# Side-chain swaps in a minibinder against UPF0102 protein R6G74_00620

The target is UPF0102 protein R6G74_00620 from Actinomycetaceae.

Target sequence: MYQCETLHASIARSELAPLPASATTRELGEWGESVAAAYVREHGYQVLAQNWRCRRGEIDLICREEPSGALVAVEVKTRRGHNTVPAPLAVSLEKYRRLRCLLAQWLHADGAHYPDLAVDIVAVTVPTSGPVTIEHLRNAS

Starting minibinder, 71 residues: GYHTVEDIKEVFAEVFGGLEYLDPENDEVTIEEAVALVVVFGFKLLYDGEVVDTKNMTIKEIEELLKKIMA

Predicted complex (target, then binder):
């Protein structure tokens, strides 16, 4: 079963595309989504879509989690940090419901069957120096 | 229990209610959006005097049912 858990990872900056100190908020977000996509691929996810949009909203990553086969909307949060203690990862009930409804709209166009629709959070923290850190809340509800 | 089309519209507004640009007169819930709500929430629907359980229905079957109800 696809269960709630929190995972942590660190990624050396040399393994990642460079991020200029002058990067805009948009550029930081795009970079963070690329990092998150690579991370989930290494952790048993197949990325089915990135930056999917419809008239009611958007999903950062749409994935299938193996071995469960769950269809997962991954919300990516990217932030610059200085070894700060992060706020607990959470998705409001309203955001959770909204993401699941968006995911079902993608599913309607896709047509494949999935046993479960779930939401993850991937927080990417970029310190001034040192490795990039990942906090990954699986099946946030 | 079951959900009517008006109940589905109310749930839609609750889920996406932070979308202040929605105009009820000009921005109706589409069939595709209603299908998504049924899939996510597992609504039972009333059609032709009978309560229909959607739990084991395909997306296409739910869509066809909603087209009949919303017609």
């Amino acid at each position: 079963m696809y269960q709630c858990e929190t995972l942590h990872a660190s990624i050396a900056r040399s393994e990642l595309a460079p991020l200029p100190a002058s990067a805009t908020t948009r550029e930081l977000g795009e970079w963070g989504e690329s990092v998150a996509a690579a991370y989930v691929r290494e952790h048993g996810y197949q990325v089915l879509a990135q930056n999917w949009r419809c008239r009611r909203g958007e999903i950062d990553l749409i994935c299938r989690e193996e071995p469960s086969g769950a269809l997962v909307a991954v919300e990516v949060k990217t932030r610059r940090g200085h070894n700060t203690v992060p706020a607990p990862l959470a998705v409001s009930l309203e955001k959770y419901r909204r993401l699941r409804c968006l995911l079902a709209q993608w599913l309607h166009a896709d047509g494949a069957h999935y046993p479960d629709l779930a939401v993850d959070i991937v927080a990417v923290t970029v310190p001034t120096s040192g490795p990039v850190t990942i906090e990954h809340l699986r099946n946030a509800s | 229990g079951y959900h009517t089309v008006e109940d589905i519209k109310e749930v839609f507004a609750e889920v996406f209610g932070g979308l202040e640009y929605l105009d009820p007169e000009n921005d109706e819930v589409t069939i595709e959006e209603a299908v998504a709500l049924v899939v996510v929430f597992g609504f039972k629907l009333l059609y032709d005097g009978e309560v229909v359980d959607t739990k084991n229905m395909t997306i296409k079957e739910i869509e066809e049912l909603l087209k009949k109800i919303m017609a």

All structures and binding outcomes here are computed predictions, and none has been measured in an experiment.

## Val40Asp

Val40, in helix 2 of the starting binder, rests against Arg100 and Cys101 in a target helix. Swapping it for aspartate is predicted to destabilize the complex, so the starting sequence remains the parent, the design on which the next swap is made. No reliable binding arrangement emerges for the variant. Despite the nearby arginine, the site probably suits a compact nonpolar group better than a carboxylate, which is costly to strip of water.

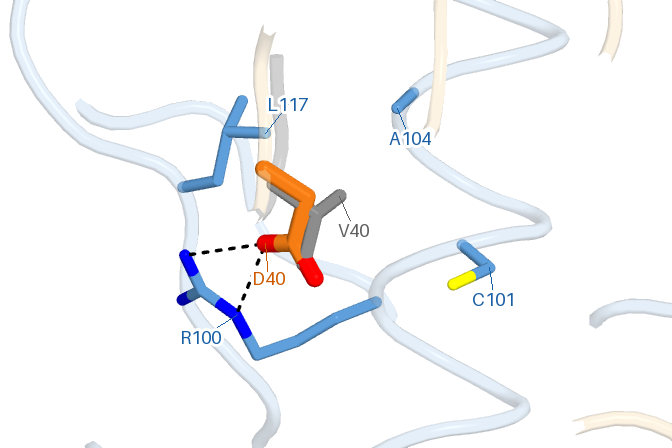
Val40Asp, with the old side chain in gray, the new one in orange, and target Arg100, Cys101, Ala104 and Leu117 in blue. Only one of the repeated predictions is pictured each time, with dashes for its possible hydrogen bonds; a bond that most other predictions lack is treated as absent in the text.

## Leu22Tyr

Binder loop residue Leu22 only grazes Arg56, in a target loop. With tyrosine in its place, computed binding is essentially unchanged, and the parent is kept. The ring does settle against Arg56, but the added contact brings no evident benefit in this design.

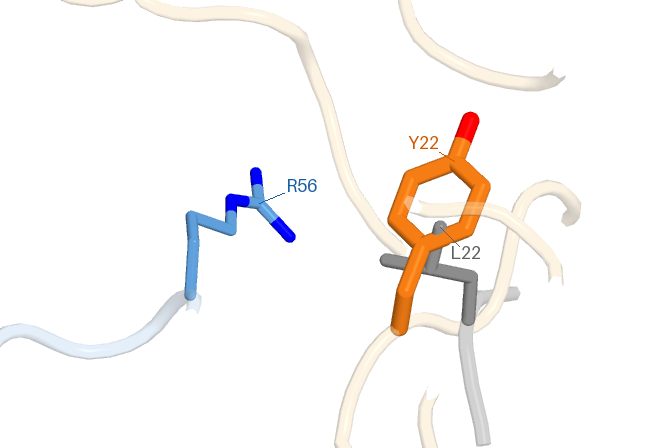
Leu22Tyr beside target Arg56.

## Glu14Tyr

Glu14, in binder helix 1, forms a salt bridge with target Arg97. The predicted effect of a swap to tyrosine is negative, and glutamate stays. The variant cannot be placed on the target with confidence. Loss of the charge pair, which a neutral ring cannot replace, is the likely cause.

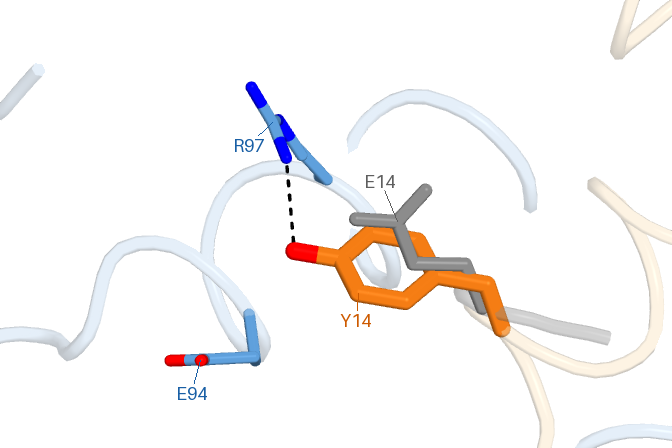
Glu14Tyr with target Glu94 and Arg97.

## Leu19Ser

Leu19 lies in a binder loop and brushes target Arg56. The design with serine here is superior by the score and becomes the parent. Ser19 makes only marginal contact, now with target Arg98, so the contacts do not explain the gain. A small polar residue may simply suit this loop better.

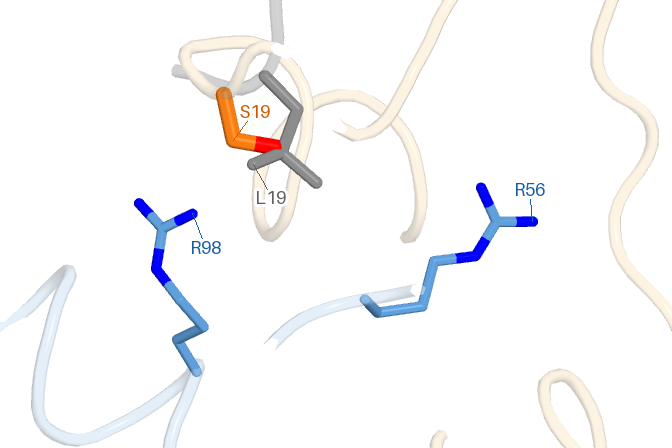
Leu19Ser with target Arg56 and Arg98.

## Phe16Thr

Phe16, in binder helix 1, packs against both the target's loop, at Arg56, and its helix, at Arg98, Cys101 and Leu102. Computed binding goes down sharply with threonine, and the swap is dropped. No dependable bound structure is obtained. Threonine is presumably too short to span the surfaces that the ring connects.

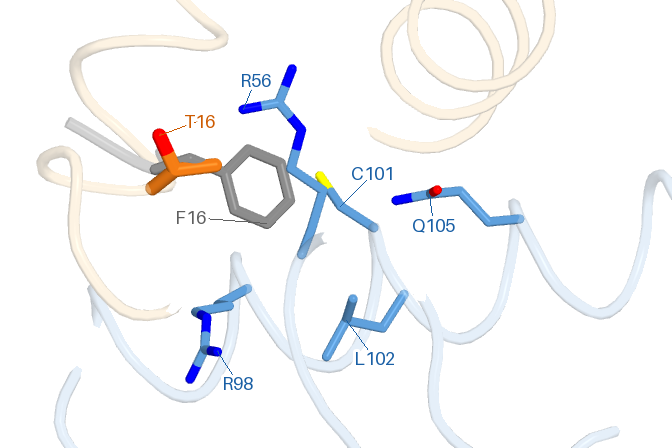
Phe16Thr among target Arg56, Arg98, Cys101, Leu102 and Gln105.

## Val40Met

This design puts methionine at binder Val40, the helix 2 residue that lies against target Arg100 and Cys101. It is far inferior by the score and is set aside. Its position on the target is uncertain. Methionine is nonpolar but longer than valine, which suggests that fit matters here as well as hydrophobicity.

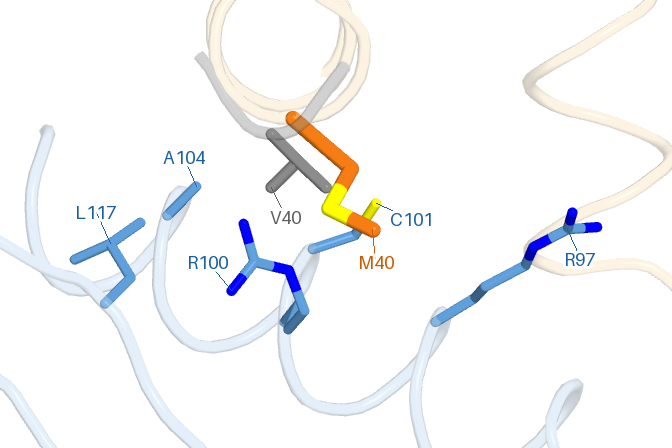
Val40Met with target Arg97, Arg100, Cys101, Ala104 and Leu117.

## Leu22Tyr on the Ser19 parent

Binder Leu22, still in light contact with target Arg56, is swapped for tyrosine in the parent that carries Ser19. The swap is predicted to stabilize the complex and is carried forward. Tyr22 also only skims Arg56, so direct contact does not account for the result. Because the same swap is neutral alongside Leu19, its value may depend on how the rest of the loop is arranged.

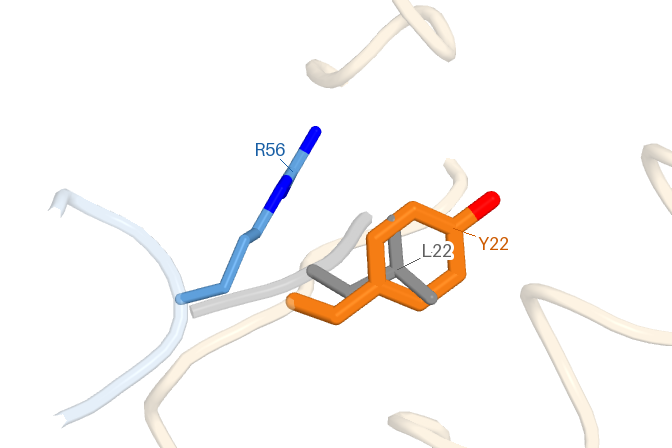
Leu22Tyr in the Ser19 binder, next to target Arg56.

## Val15Trp

In the parent, Val15 of helix 1 sits against target Arg97, Arg98 and Cys101. The predicted effect of tryptophan is strongly negative, and valine is retained. The prediction yields no trustworthy arrangement of the two chains. The bulky indole probably cannot fit where the binder and target helices meet.

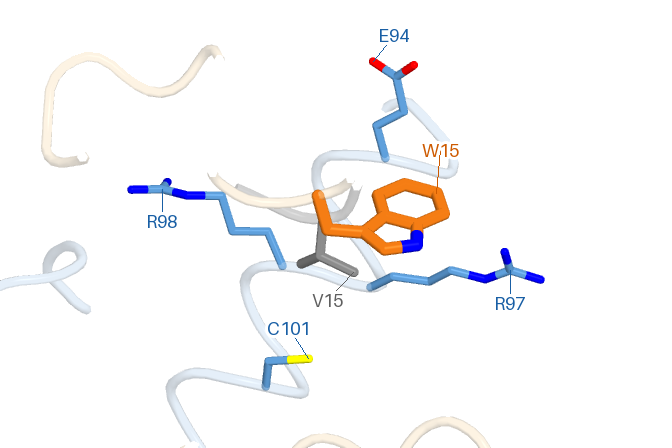
Val15Trp with target Glu94, Arg97, Arg98 and Cys101.

## Val15Thr

Threonine nearly matches the shape of binder Val15 but brings a hydroxyl to the contact with target Arg97, Arg98 and Cys101. Computed binding goes down, and the parent stands. Thr15 keeps only the packing against Arg98. Taken with the tryptophan design, this suggests that the position needs a side chain that is both small and nonpolar.

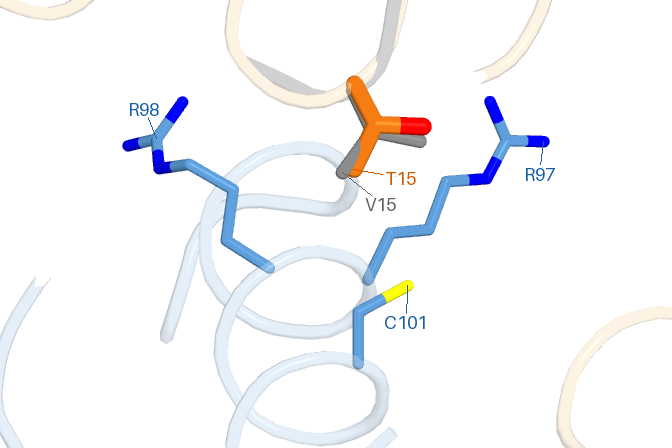
Val15Thr with target Arg97, Arg98 and Cys101.

## Ile59Pro

Ile59, in binder helix 3, leans on target Leu107 and His108. With proline here, computed binding goes up, and this design becomes the parent.

Pro59 packs against His108 alone, while binder Glu32 and Glu63 gain contact with that histidine. Farther away, binder Val15 gains a backbone hydrogen bond to target Arg98 and loses its contact with Cys101. Proline restricts the backbone and is often tolerated near the start of a helix, so the benefit may come from a small adjustment in how the binder sits.

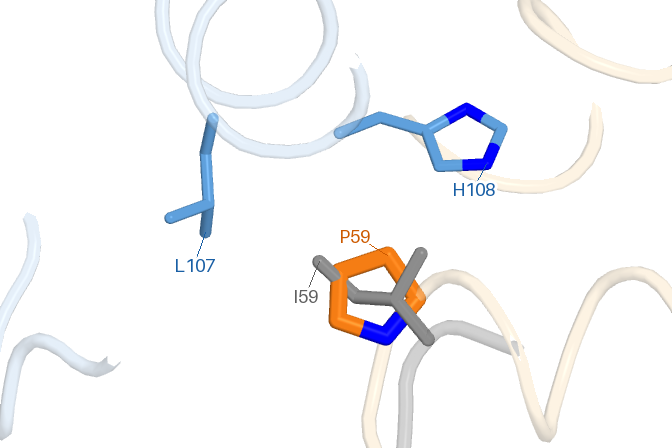
Ile59Pro beside target Leu107 and His108.

## Val35Tyr

Val35, in binder helix 2, also contacts target His108. A swap to tyrosine is predicted to destabilize the complex severely and is not kept. Tyr35 still reaches the histidine, but binder Pro59 and Glu63 lose it, and binder Val39 parts from target Ala104. The larger ring appears to wedge the neighboring surfaces apart.

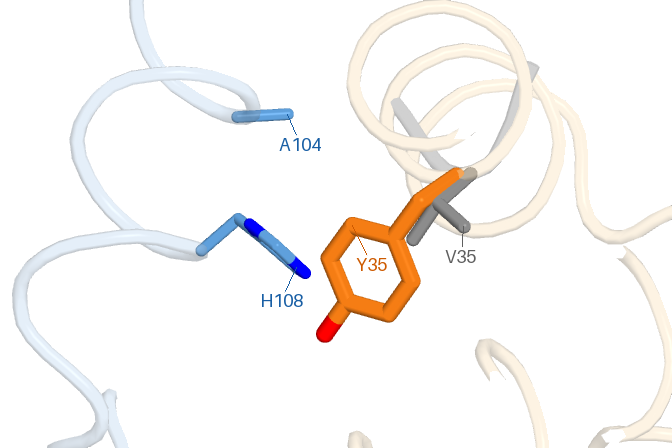
Val35Tyr with target Ala104 and His108.

## Val29Phe

Binder loop residue Val29 has only a glancing contact with target Arg56. The phenylalanine design is inferior by the score, leaving the parent in place. Phe29 brushes target Arg55 and Arg56 without packing firmly against either. These contacts offer no clear reason for the decline.

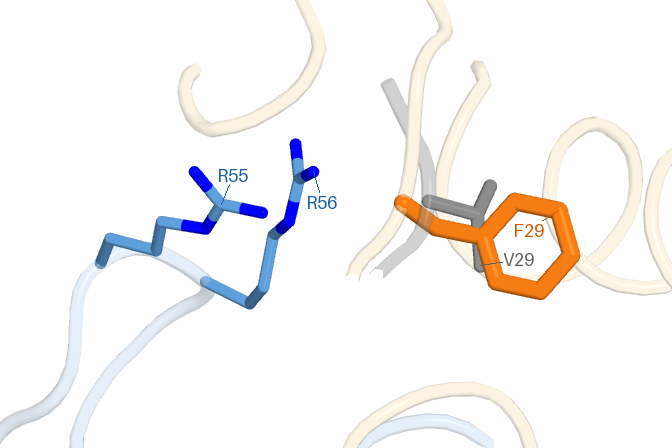
Val29Phe near target Arg55 and Arg56.

## Phe16Asp

Aspartate replaces the ring of binder Phe16, which lies among target Arg56, Arg98, Cys101 and Leu102. The predicted effect is negative and large, so phenylalanine stays. No binding mode is resolved with confidence. As with threonine, lost nonpolar bulk is the likely cause, and a charge opposite to that of the flanking arginines does not make up for it.

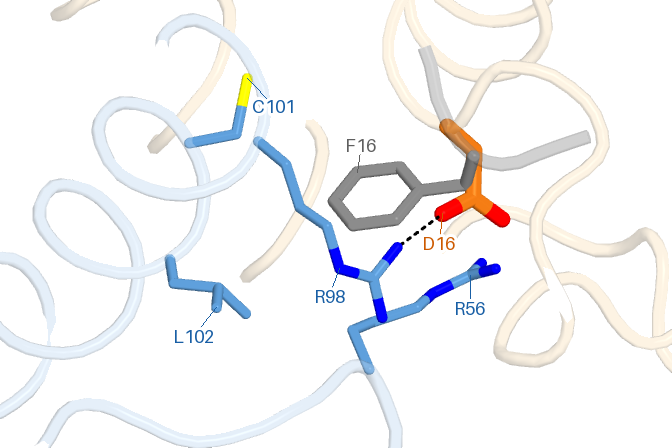
Phe16Asp among target Arg56, Arg98, Cys101 and Leu102.

## Tyr21Asp

Tyr21, in a binder loop, makes a backbone hydrogen bond to target Arg56 and lies across Arg56 and the adjoining strand residue Gly57. Computed binding goes down with aspartate, and the swap is discarded. Asp21 keeps the bond and the packing with Arg56 but no longer covers Gly57. Binder Val15 also loses its backbone bond to target Arg98, and binder Glu63 its contact with target His108. The ring's broad surface may help to seat the binder as a whole.

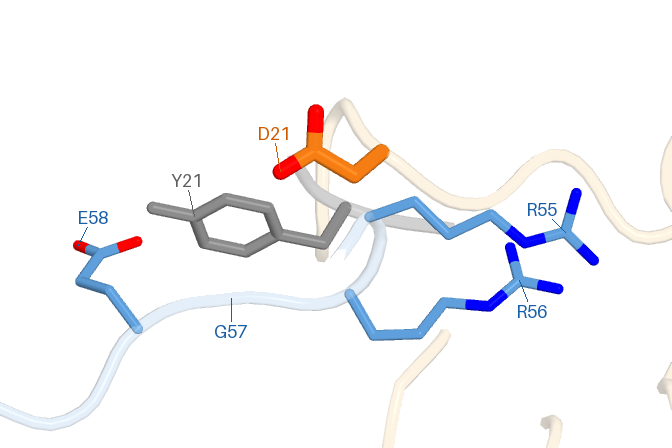
Tyr21Asp with target Arg55, Arg56, Gly57 and Glu58.

## Asp27Asn

Binder loop residue Asp27 forms a salt bridge with target Arg56, and asparagine removes its charge with little change in shape. The design is far inferior by the score, and aspartate is retained.

Asn27 hardly reaches Arg56. The backbone hydrogen bonds from binder Tyr21 to target Arg56 and from binder Val15 to target Arg98 disappear, although Tyr21 gains a hydrogen bond to target Glu58. The charge pair probably holds Arg56 in position for its other partners.

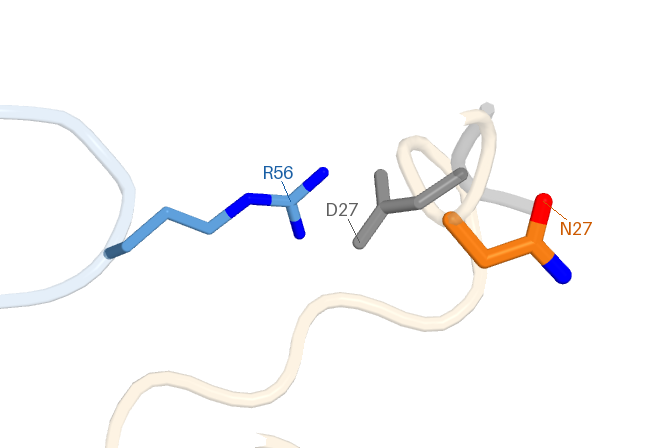
Asp27Asn beside target Arg56.

## Lys60Ala

Lys60, in binder helix 3, sits at the fringe of target His108. The predicted effect of trimming it to alanine is about neutral, and the parent keeps lysine. Ala60 has similarly faint contact with the histidine, suggesting that this side chain contributes little to the interface.

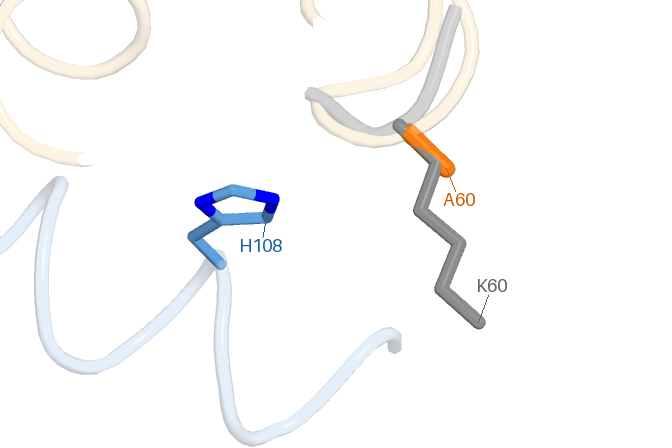
Lys60Ala near target His108.

## Tyr21Arg

Arginine takes the place of binder Tyr21, which covers target Arg56 and Gly57 and has a backbone hydrogen bond to the former. The swap is predicted to destabilize the complex and is dropped. Arg21 preserves the Arg56 interactions and adds a salt bridge with target Glu58, but it leaves Gly57 and approaches the positive charge of target Arg53. Repulsion may offset the new bridge, although the loss of Gly57 packing with both aspartate and arginine points to the ring itself as important.

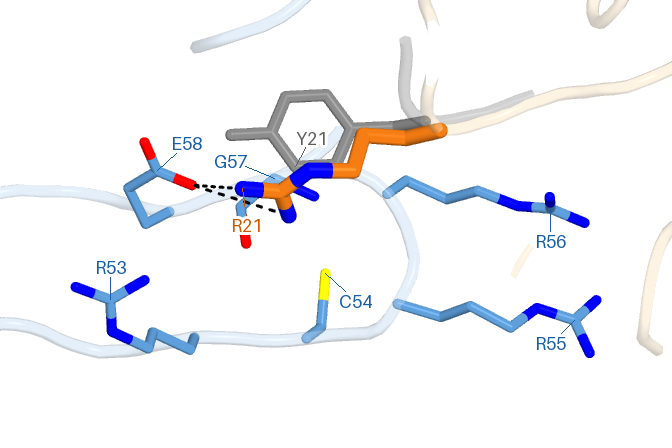
Tyr21Arg with the target segment from Arg53 to Glu58.

## Gly17Lys

Gly17, in the loop after binder helix 1, has no persistent contact with the target. The predicted effect of lysine is positive, and the design becomes the parent. Lys17 makes a backbone hydrogen bond to target Arg98. With no salt bridge appearing, the gain may reflect a better-ordered backbone, since lysine allows fewer backbone conformations than glycine.

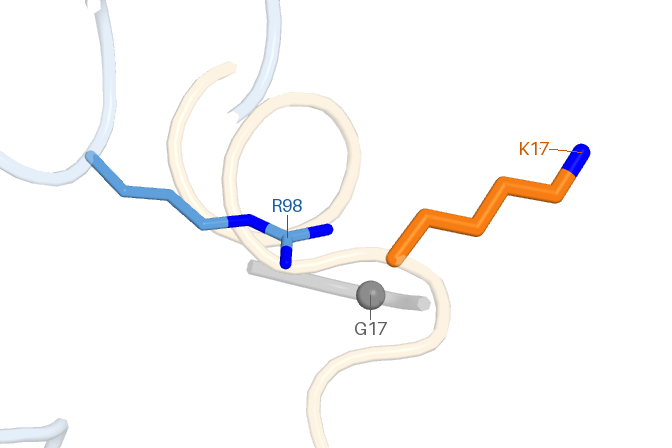
Gly17Lys beside target Arg98.

## Ala34Ile

Ala34, in binder helix 2, makes no sustained contact with the target. Computed binding goes down when it becomes isoleucine, and alanine stays.

Ile34 does not engage the target either, yet the interface shifts. Binder Asp27 loses its salt bridge and packing with target Arg56, and binder Tyr21 loses its backbone bond to that arginine. Tyr21 gains packing and a hydrogen bond with target Glu58, and binder Ser19 comes to rest on target Arg98. Added bulk within the binder plausibly displaces the loop that holds Arg56.

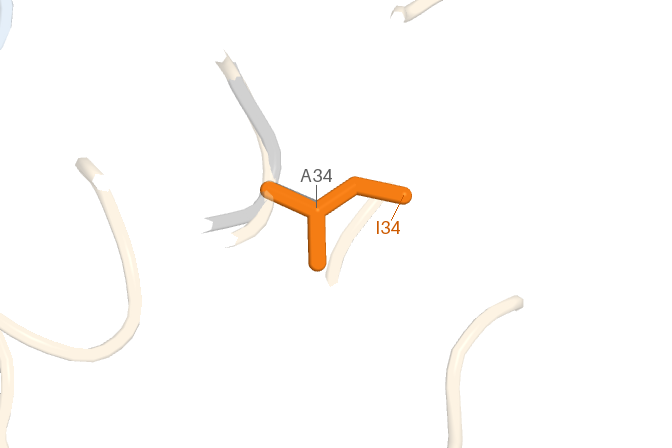
Ala34Ile, with no target residue close enough to be drawn.

## Gly17Lys/Leu19Ser/Leu22Tyr/Ile59Pro

The best design of the series carries these four swaps and is far superior to the starting binder by the score.

Final sequence: GYHTVEDIKEVFAEVFKGSEYYDPENDEVTIEEAVALVVVFGFKLLYDGEVVDTKNMTPKEIEELLKKIMA

Its interface is predicted with confidence. Target Arg56 is surrounded by binder Phe12, Phe16, Tyr21 and Tyr22, with salt bridges from Asp27 and Glu33 and a backbone hydrogen bond from Glu28. Binder Val15, Phe16, Ala36, Leu37, Val39 and Val40 cover the target helix from Arg97 to Gln105, while Val15 and Lys17 make backbone hydrogen bonds to its Arg98. Binder Glu32, Val35, Pro59 and Glu63 gather around target His108. In this structure Glu63 also hydrogen-bonds to the histidine, and Pro59 reaches target Leu107.

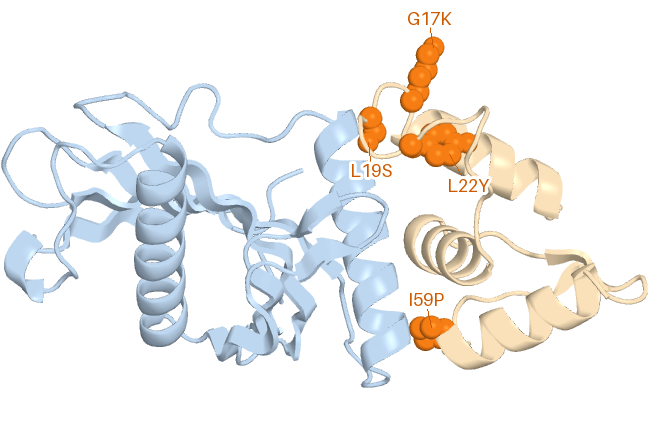
The whole final complex, with the target in pale blue, the binder in pale orange, and the side chains that differ from the start as orange spheres.

## What this target wants from a binder

Around target Arg56, the predictions favor aromatic packing together with a well-placed negative charge. Binder Phe16 links this arginine to the target helix, Tyr21 extends the cover to target Gly57, and Asp27 supplies a charge that a neutral amide cannot replace. An acidic residue is also favored over tyrosine at binder position 14, opposite target Arg97.

Along the target helix, the predictions favor compact nonpolar side chains, with valine at binder positions 15, 35 and 40 and proline at 59. In the binder loop they favor Lys17, Ser19 and, once Ser19 is present, Tyr22, possibly through effects on loop shape.

The predictions argue against larger side chains at binder positions 15, 29, 34, 35 and 40, and against small polar replacements at 15 and 16. Although the site is rich in arginine, computed binding goes down when aspartate replaces the packing residues at binder positions 16, 21 or 40, and also when arginine replaces Tyr21. The favored design keeps its existing salt bridges without giving up close nonpolar fit to add more.